Nanobody variants against the Zooshikella carbon storage regulator

The target is the carbon storage regulator from Zooshikella.

Target sequence: MLILTFRRSERAFINEHTILTFAEKDHQHNARITIKGPQLDFNQWLSIGDTLTLETLPLTIVLLERNSRHQTRIGFDAPDNIIILREKVYLRNRQKRMAA

Starting nanobody, numbered sequentially along the chain: QVQLQESGGGLVQPGGSLRLSCAASGFTVSSSLLNWVRQAPGEGREWVSSISSGGDYTYYADSVKGRFTIARDNVKNTLYLLMDSLKSDDTAVYYCARNPSDDDSYSNGFDSWGQGTQVTVSS

Folding the sequences together gives this model.
């Protein structure tokens, strides 16, 4: 399982075309997660320990504990052929391919 | 320097129970989220369970919720998986694993794990 820490509005790219965003967090440490892709448009509040399964990828998301009002942690459980990158890493890799 | 060693696997009947242990060293064990991962024959690795660094939060895959219990002992640097109501689908090699703490990895996976312990659920 890959674990990433997110600040509000930070994104991860899943196989280039599916984008997960940490949208906001409430006072009870629930987090609103959006996932947008070619046939996906999810917007869901998760509590710590909740899972969200995307059957088509496949991918399971787990909301993990982060004792901070401004951050959350998300676990990504997926087969090895599913590539998950932070936005900054995705963009850096995209630039390298375009410069070639 | 990171060392993870699983033990406690074996052959059990369906509905049986088993406790796995993982001895951990070579990193700040008390600051790390620790994981159980399994691999069935001919399949990829499957995340099973995770436990927060303090042990206050536990996380489970849907396939094992209500049957498995993860625990840690930070004094002994040991991770446990208590497995109840075992099914044939639980047959796998079980690994304990560590993620890089709070990092943005280029890969989808764990950075350290042991050699695994075999669990076989068969009548």
């Amino acid at each position: 399982m890959l674990i990433l820490t997110f600040r509000r509005s930070e994104r991860a790219f899943i196989n280039e075309h599916t984008i997960l965003t940490f949208a906001e967090k409430d006072h009870q440490h629930n987090a609103r997660i959006t996932i947008k892709g070619p046939q996906l448009d999810f917007n869901q509040w998760l509590s710590i320990g909740d899972t969200l399964t995307l059957e088509t990828l496949p991918l399971t998301i787990v909301l993990l504990e982060r004792n901070s009002r401004h951050q959350t942690r998300i676990g990504f459980d997926a087969p090895d052929n599913i590539i998950i990158l932070r936005e900054k890493v995705y963009l850096r890799n995209r630039q390298k391919r375009m410069a070639a | 320097q990171v060392q993870l060693q699983e033990s406690g696997g074996g052959l059990v009947q369906p509905g049986g129970s088993l406790r796995l242990s993982c001895a951990a060293s070579g990193f700040t064990v008390s600051s790390s989220l620790l994981n159980w991962v399994r691999q069935a024959p001919g399949e990829g690795r499957e995340w099973v369970s995770s436990i927060s660094s303090g042990g206050d939060y536990t996380y489970y895959a849907d396939s094992v919720k209500g049957r498995f219990t993860i625990a840690r002992d930070n004094v002994k640097n040991t991770l446990y998986l208590l497995m109840d109501s075992l099914k044939s689908d639980d047959t796998a090699v079980y690994y304990c694993a560590r993620n890089p703490s709070d990092d943005d990895s280029y890969s989808n996976g764990f950075d350290s794990w042991g050699q695994g312990t075999q669990v076989t659920v068969s009548s």

All structures here are computed, and every effect on binding is a prediction drawn from them, not a measurement.

Round 1 puts phenylalanine in place of Leu33, a residue in the binder's CDR1 that rests against target Ile3. Predicted binding is improved, and the variant becomes the current lead. The ring keeps the Ile3 contact and also reaches target Met1 and Leu64, while binder Asp103 gains a hydrogen bond to target Thr5. The larger side chain probably covers this hydrophobic patch more fully.

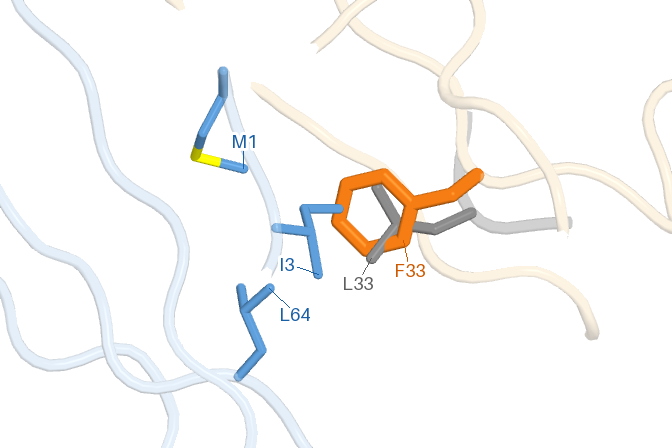
Phenylalanine in place of Leu33, with the old side chain in gray, the new one in orange and target Met1, Ile3 and Leu64 in blue. Throughout, dashed lines are the polar contacts of just the one model drawn; some don't hold up in repeat predictions, and the text doesn't count them.

Round 2 tries arginine in place of Ser105, which sits in CDR3 against target Arg86. Computed binding goes down, so serine stays. The arginine loses that contact and only grazes target Thr5. A long, positive side chain may be a poor neighbor for the equally positive Arg86.

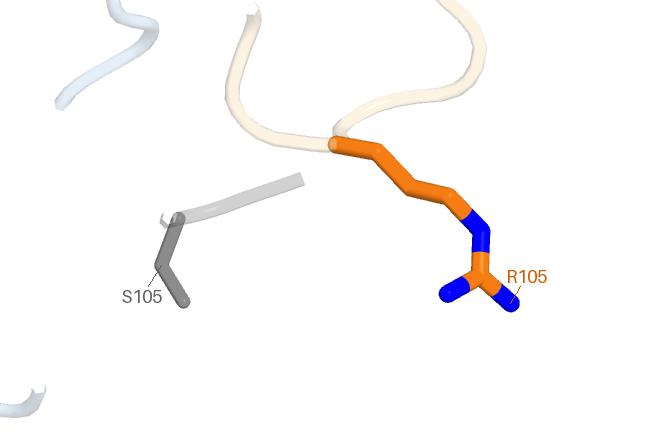
Arginine in place of Ser105, with the previous binder laid onto the new pose.

In round 3 the change is arginine in place of Ser50, a CDR2 residue in light contact with target Met1. Predicted binding is greatly reduced, and the change is dropped. The variant has no reliable placement on the target, so its contacts cannot be read. A large charged group may not fit so near the hydrophobic patch.

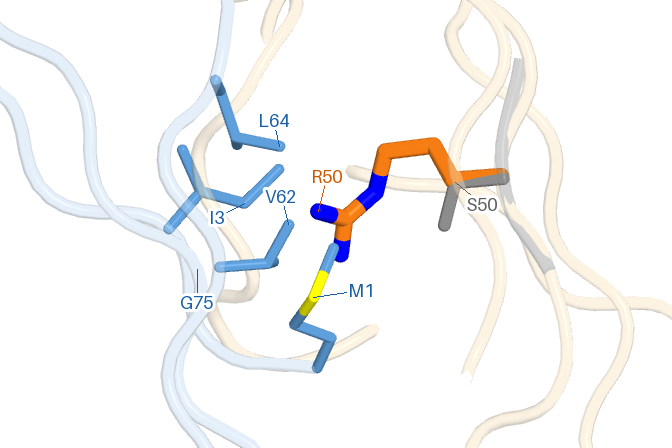
Arginine in place of Ser50, laid onto the earlier design's pose, with target Met1, Ile3, Val62, Leu64 and Gly75.

Round 4 tests glutamine in place of Tyr59. This CDR2 tyrosine lies against target Gly49, Val62 and Leu64 and hydrogen bonds to the backbone of target Glu65. Computed binding goes down sharply, and tyrosine is kept. The modeled complex becomes uncertain. Glutamine can form hydrogen bonds, but it probably cannot replace the ring's reach and broad nonpolar face.

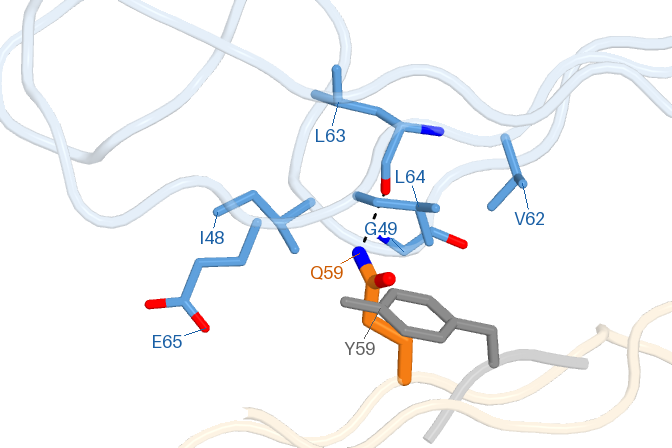
Glutamine in place of Tyr59, with target Ile48, Gly49 and Val62 through Glu65.

Round 5 puts isoleucine in place of Ser50, the binder residue that brushes target Met1. The result is a large reduction in predicted binding, and the current lead stands. No dependable binding arrangement emerges. Since isoleucine is uncharged, the trouble may be its bulk, which branches close to the backbone.

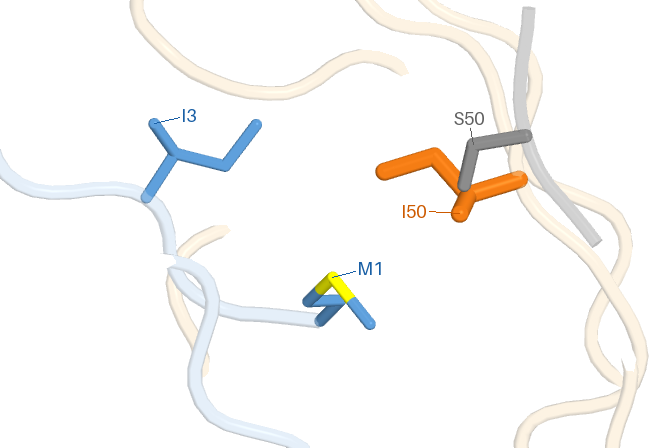
Isoleucine in place of Ser50, with target Met1 and Ile3.

Round 6 moves to CDR3, with tryptophan in place of Phe110, whose ring lies against target Met1. Predicted binding is reduced, so phenylalanine remains. Tryptophan still contacts Met1 but finds no new partner, and binder Asp103 loses its hydrogen bond to target Thr5. The bigger ring may nudge the loop without offering anything in return.

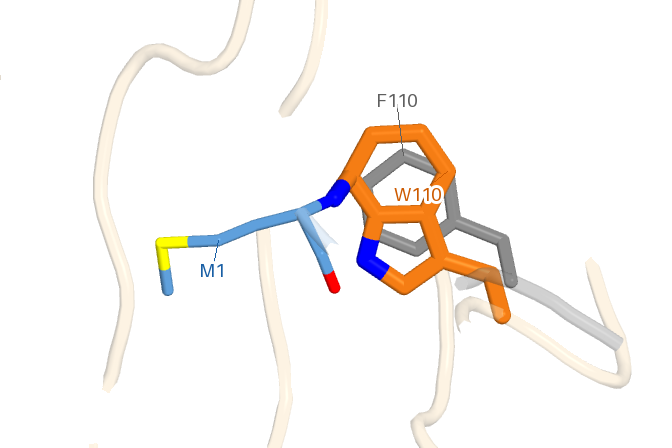
Tryptophan in place of Phe110, beside target Met1.

Round 7 tries tyrosine in place of Gly109, a CDR3 residue in faint contact with target Met1 and Leu2. Predicted binding is essentially unchanged, and the current lead keeps its glycine. The tyrosine settles against Leu2, while the bond from binder Asp103 to target Thr5 disappears. The gain and the loss may roughly cancel.

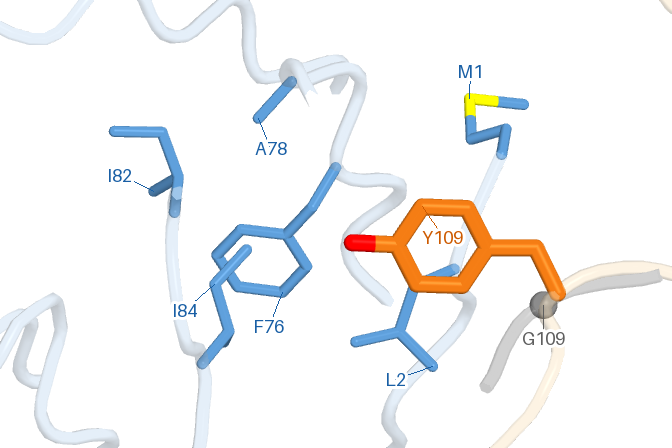
Tyrosine in place of Gly109, with target Met1, Leu2, Phe76, Ala78, Ile82 and Ile84.

In round 8 the binder carries leucine in place of Ser50, at the fringe of target Met1. Computed binding goes down, though less than with arginine or isoleucine, and serine is retained. Leucine reaches target Ile3 and Leu64, but binder Phe33 gives up target Met1 and Leu64 and meets target Arg73 instead. A backbone hydrogen bond between binder Trp47 and target Asp77 is also lost. Leucine seems to compete for space that Phe33 already uses.

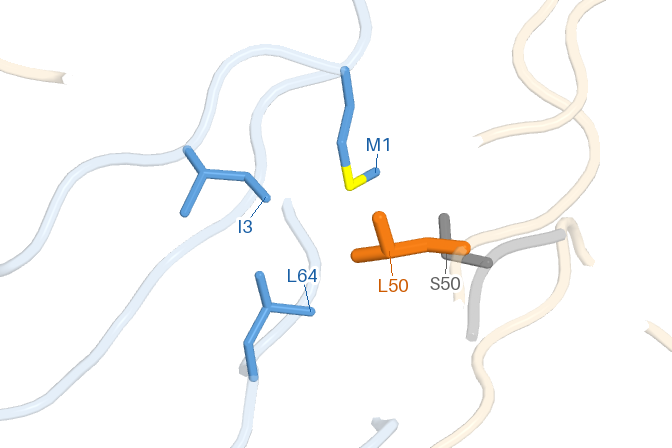
Leucine in place of Ser50, with target Met1, Ile3 and Leu64.

Round 9 puts phenylalanine in place of Tyr59, the binder residue that contacts target Gly49, Val62 and Leu64 and bonds to the Glu65 backbone. Predicted binding is strongly reduced, and the change is set aside. The complex is too uncertain to show new contacts. Only the hydroxyl has been removed, which suggests that its hydrogen bond matters and that a ring alone is not enough.

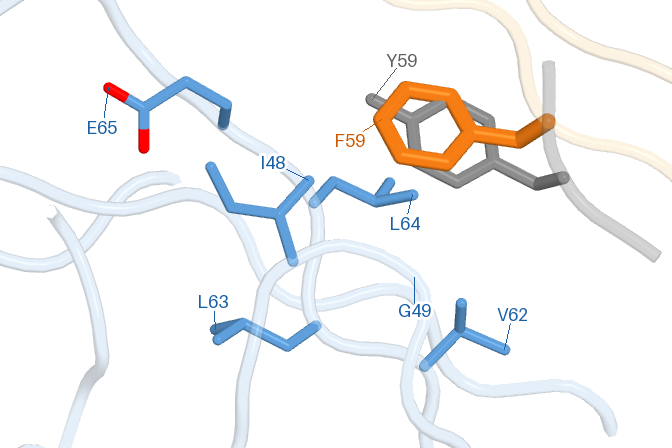
Phenylalanine in place of Tyr59, with target Ile48, Gly49 and Val62 through Glu65.

Round 10 tests lysine in place of Ser50, the small CDR2 residue just within reach of target Met1. Computed binding goes down steeply, leaving the current lead as it is. The binder finds no convincing position on the target. As with arginine, a long charged side chain is probably hard to house in this tight, nonpolar space.

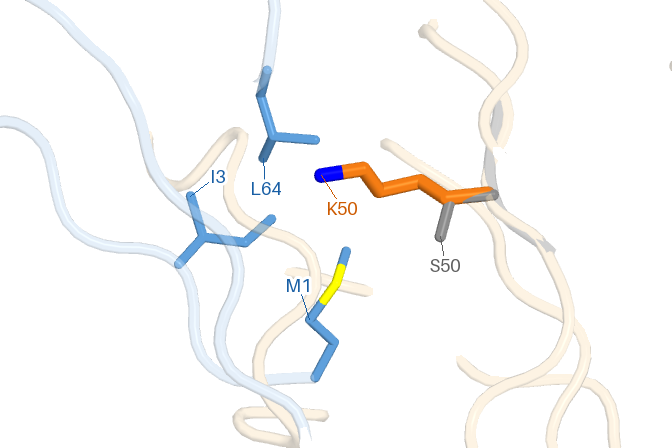
Lysine in place of Ser50, laid onto the earlier design's pose, with target Met1, Ile3 and Leu64.

Round 11 brings tyrosine in place of Asn108, a CDR3 residue that skims target Leu2. Computed binding holds about level, and the change is not carried forward. Tyrosine makes the same marginal contact, and binder Asp103 loses its bond to target Thr5. The ring apparently finds little to hold, and that bond seems dispensable here.

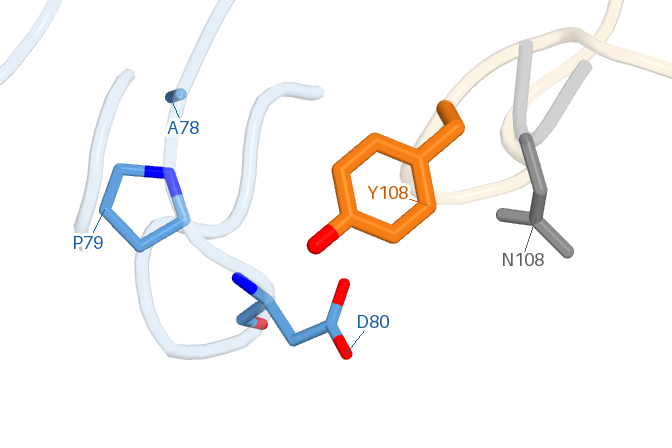
Tyrosine in place of Asn108, with the previous binder laid onto the new pose and target Ala78, Pro79 and Asp80 drawn.

Round 12 tries isoleucine in place of Asn99. This CDR3 asparagine hydrogen bonds to the backbone of target Met1 and leans on target Ile3. Predicted binding is greatly reduced, so asparagine stays. Isoleucine keeps the Ile3 contact, but its side chain cannot form the hydrogen bond. Binder Phe33 also loses Met1, and binder Trp47 and Asp103 lose their bonds to target Asp77 and Thr5, respectively. Asn99 probably helps align the target's first residues with the surrounding interface.

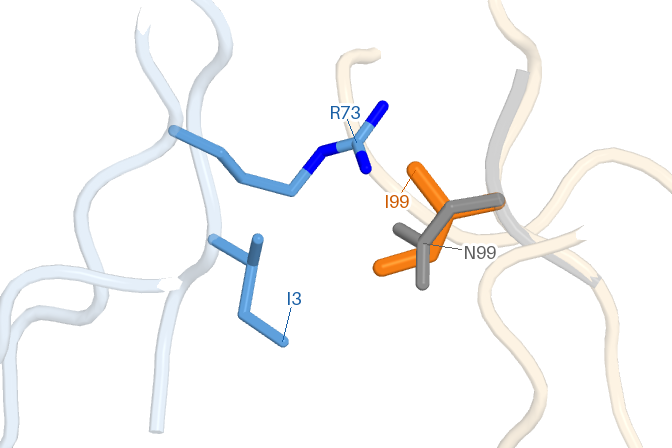
Isoleucine in place of Asn99, with the previous binder laid onto the new pose and target Ile3 and Arg73 drawn.

In round 13 the change is phenylalanine in place of Asn108, the binder residue with a slight hold on target Leu2. Predicted binding is about unchanged, and asparagine remains. The ring lies against target Leu85, while the bond between binder Asp103 and target Thr5 is absent. The new contact may be too peripheral to bring a net benefit.

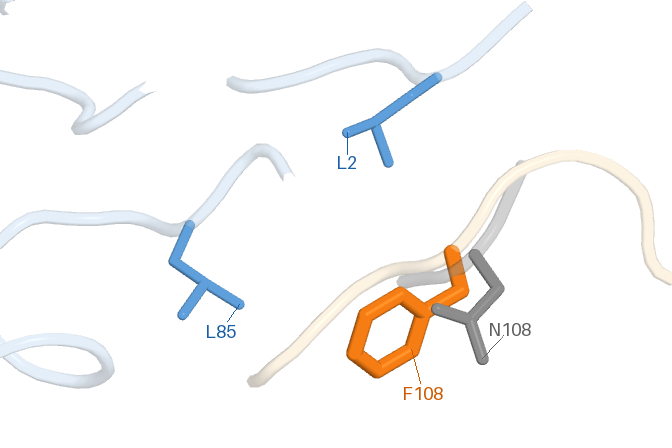
Phenylalanine in place of Asn108, with target Leu2 and Leu85.

Round 14 puts aspartate in place of Ser50, the CDR2 serine that grazes target Met1. Computed binding goes down by a wide margin, and the variant is dropped. Its placement on the target is unreliable. Aspartate is only modestly larger than serine, so the cost of burying a charge probably adds to any crowding.

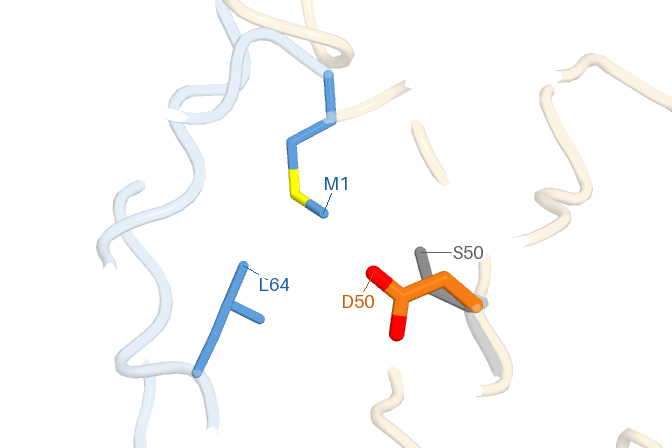
Aspartate in place of Ser50, laid onto the earlier design's pose, with target Met1 and Leu64.

Round 15 tests arginine in place of Asp103, a CDR3 residue that touches target Thr5 and hydrogen bonds to it. There is no clear shift in predicted binding, and the current lead keeps aspartate. Arginine leaves Thr5 and makes only a glancing contact with target Arg73. Tolerance of a reversed charge suggests that this side chain contributes little in the current lead.

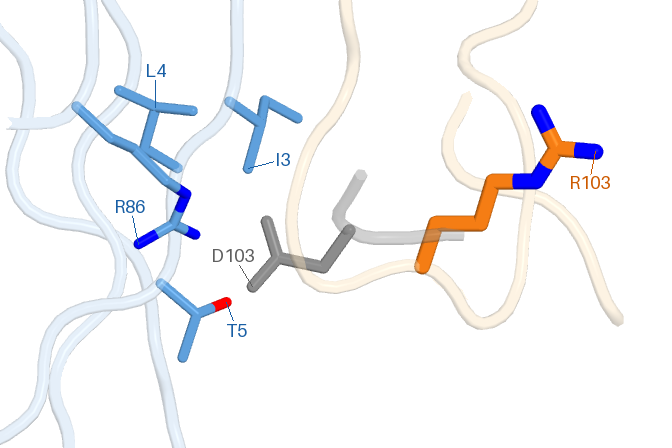
Arginine in place of Asp103, with target Ile3, Leu4, Thr5 and Arg86.

Round 16 tries glycine in place of Ser107, a CDR3 residue in light contact with target Leu2. Computed binding goes up, and this variant, which also carries Phe33, becomes the current lead. Glycine itself still only brushes Leu2, but its neighbors gain contacts. The backbone of binder Asn108 now hydrogen bonds to the backbones of target Met1 and Leu2, and binder Asp102 gains a backbone hydrogen bond with target Arg73. Glycine allows backbone angles that are costly for other residues, and probably lets the loop lie along the start of the target chain.

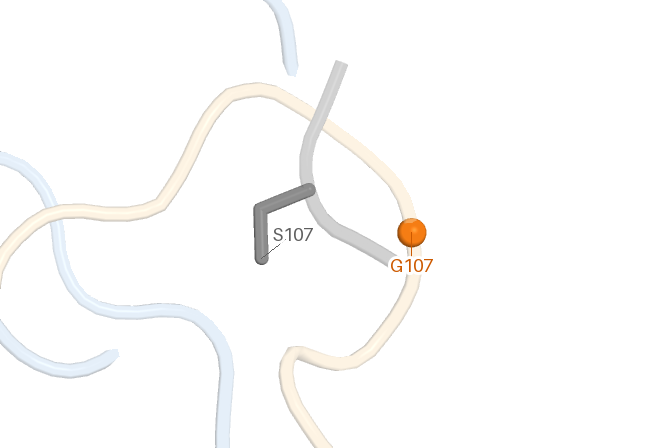
Glycine in place of Ser107, with the previous binder laid onto the new pose.

Round 17 puts tyrosine in place of Gly109, now in the loop that carries Gly107. Binder Gly109 lightly touches target Met1 and Leu2. Predicted binding is reduced, so glycine stays. Tyrosine rests on Leu2, and binder Asn108 trades its backbone bonds with Met1 and Leu2 for backbone bonding and packing with target Ile3. The bond between binder Asp102 and target Arg73 is lost too. A change that is neutral in round 7 thus has a cost here, probably because it disturbs the loop arrangement that Gly107 permits.

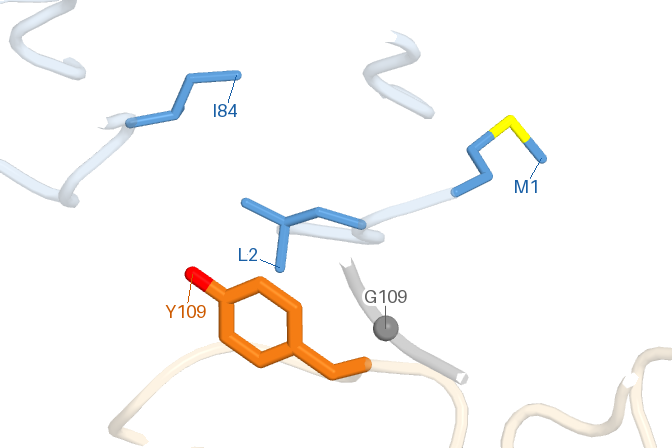
Tyrosine in place of Gly109, with target Met1, Leu2 and Ile84.

In round 18 the change is isoleucine in place of Gly107, the binder residue that just reaches target Leu2. Computed binding goes down sharply, and the current lead stands. Isoleucine makes no consistent contact with the target, and the backbone hydrogen bonds gained in round 16 all disappear. A bulky, branched residue likely prevents the bend that glycine allows.

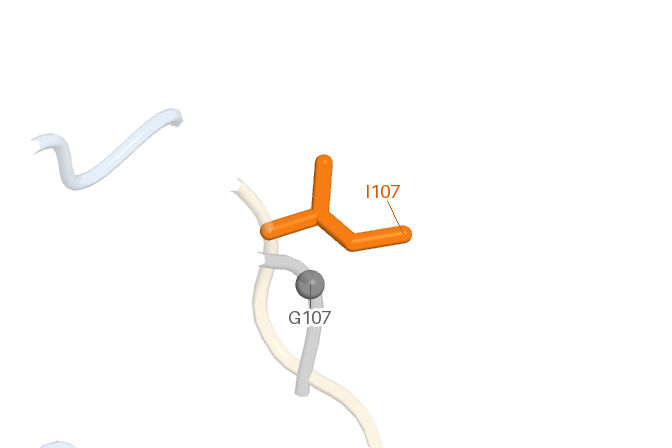
Isoleucine in place of Gly107 in the binder's CDR3.

The best design overall comes from round 16, with phenylalanine in place of Leu33 and glycine in place of Ser107. Its predicted binding is greatly improved over the start, and its interface is modeled with confidence.

Final nanobody: QVQLQESGGGLVQPGGSLRLSCAASGFTVSSSFLNWVRQAPGEGREWVSSISSGGDYTYYADSVKGRFTIARDNVKNTLYLLMDSLKSDDTAVYYCARNPSDDDSYGNGFDSWGQGTQVTVSS

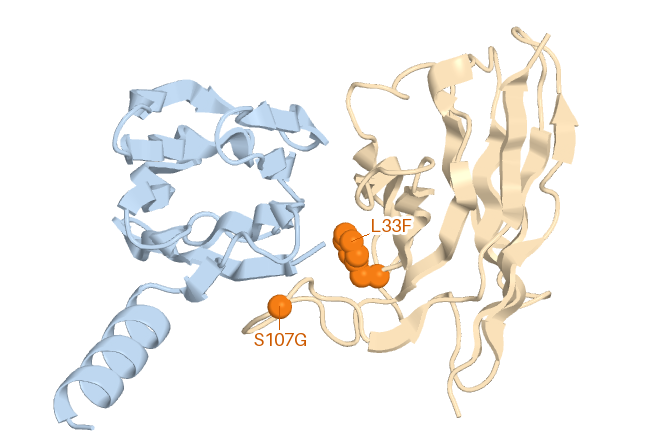
The whole final complex, with the target in pale blue, the binder in pale orange and the changed residues, Phe33 and Gly107, as orange spheres.

The predictions favor a binder that covers the target's hydrophobic patch of Met1, Ile3, Val62 and Leu64 and hydrogen bonds to the backbone nearby. On the binder, phenylalanine is preferred to leucine at position 33 and to tryptophan at 110. Position 59 calls for tyrosine, hydroxyl included, and position 99 for asparagine, which bonds to the backbone of target Met1. Binder Trp47 lies against target Met1, Thr51, Val62 and Asp77, binder Tyr57 meets target Ile48 and Glu65, and binder Asp62 and Lys65 bond to target Thr51 and Gly49, respectively, although no round tests these positions.

In CDR3, the predictions favor glycine at 107 and, alongside it, glycine at 109. In that loop, binder Asp104 and Asn108 pair backbone to backbone with the target's first three residues, and binder Asp103 forms a salt bridge with target Arg86. Aromatic residues at 108 and arginine at 103 bring no predicted gain, though they are tested only with serine at 107.

The predictions argue against arginine at binder position 105, bulk at 107 and loss of the hydrogen bonds at 59 and 99. They also favor keeping position 50 small and uncharged: serine makes little contact there, yet every larger residue tried, whether positive, negative or hydrophobic, reduces predicted binding.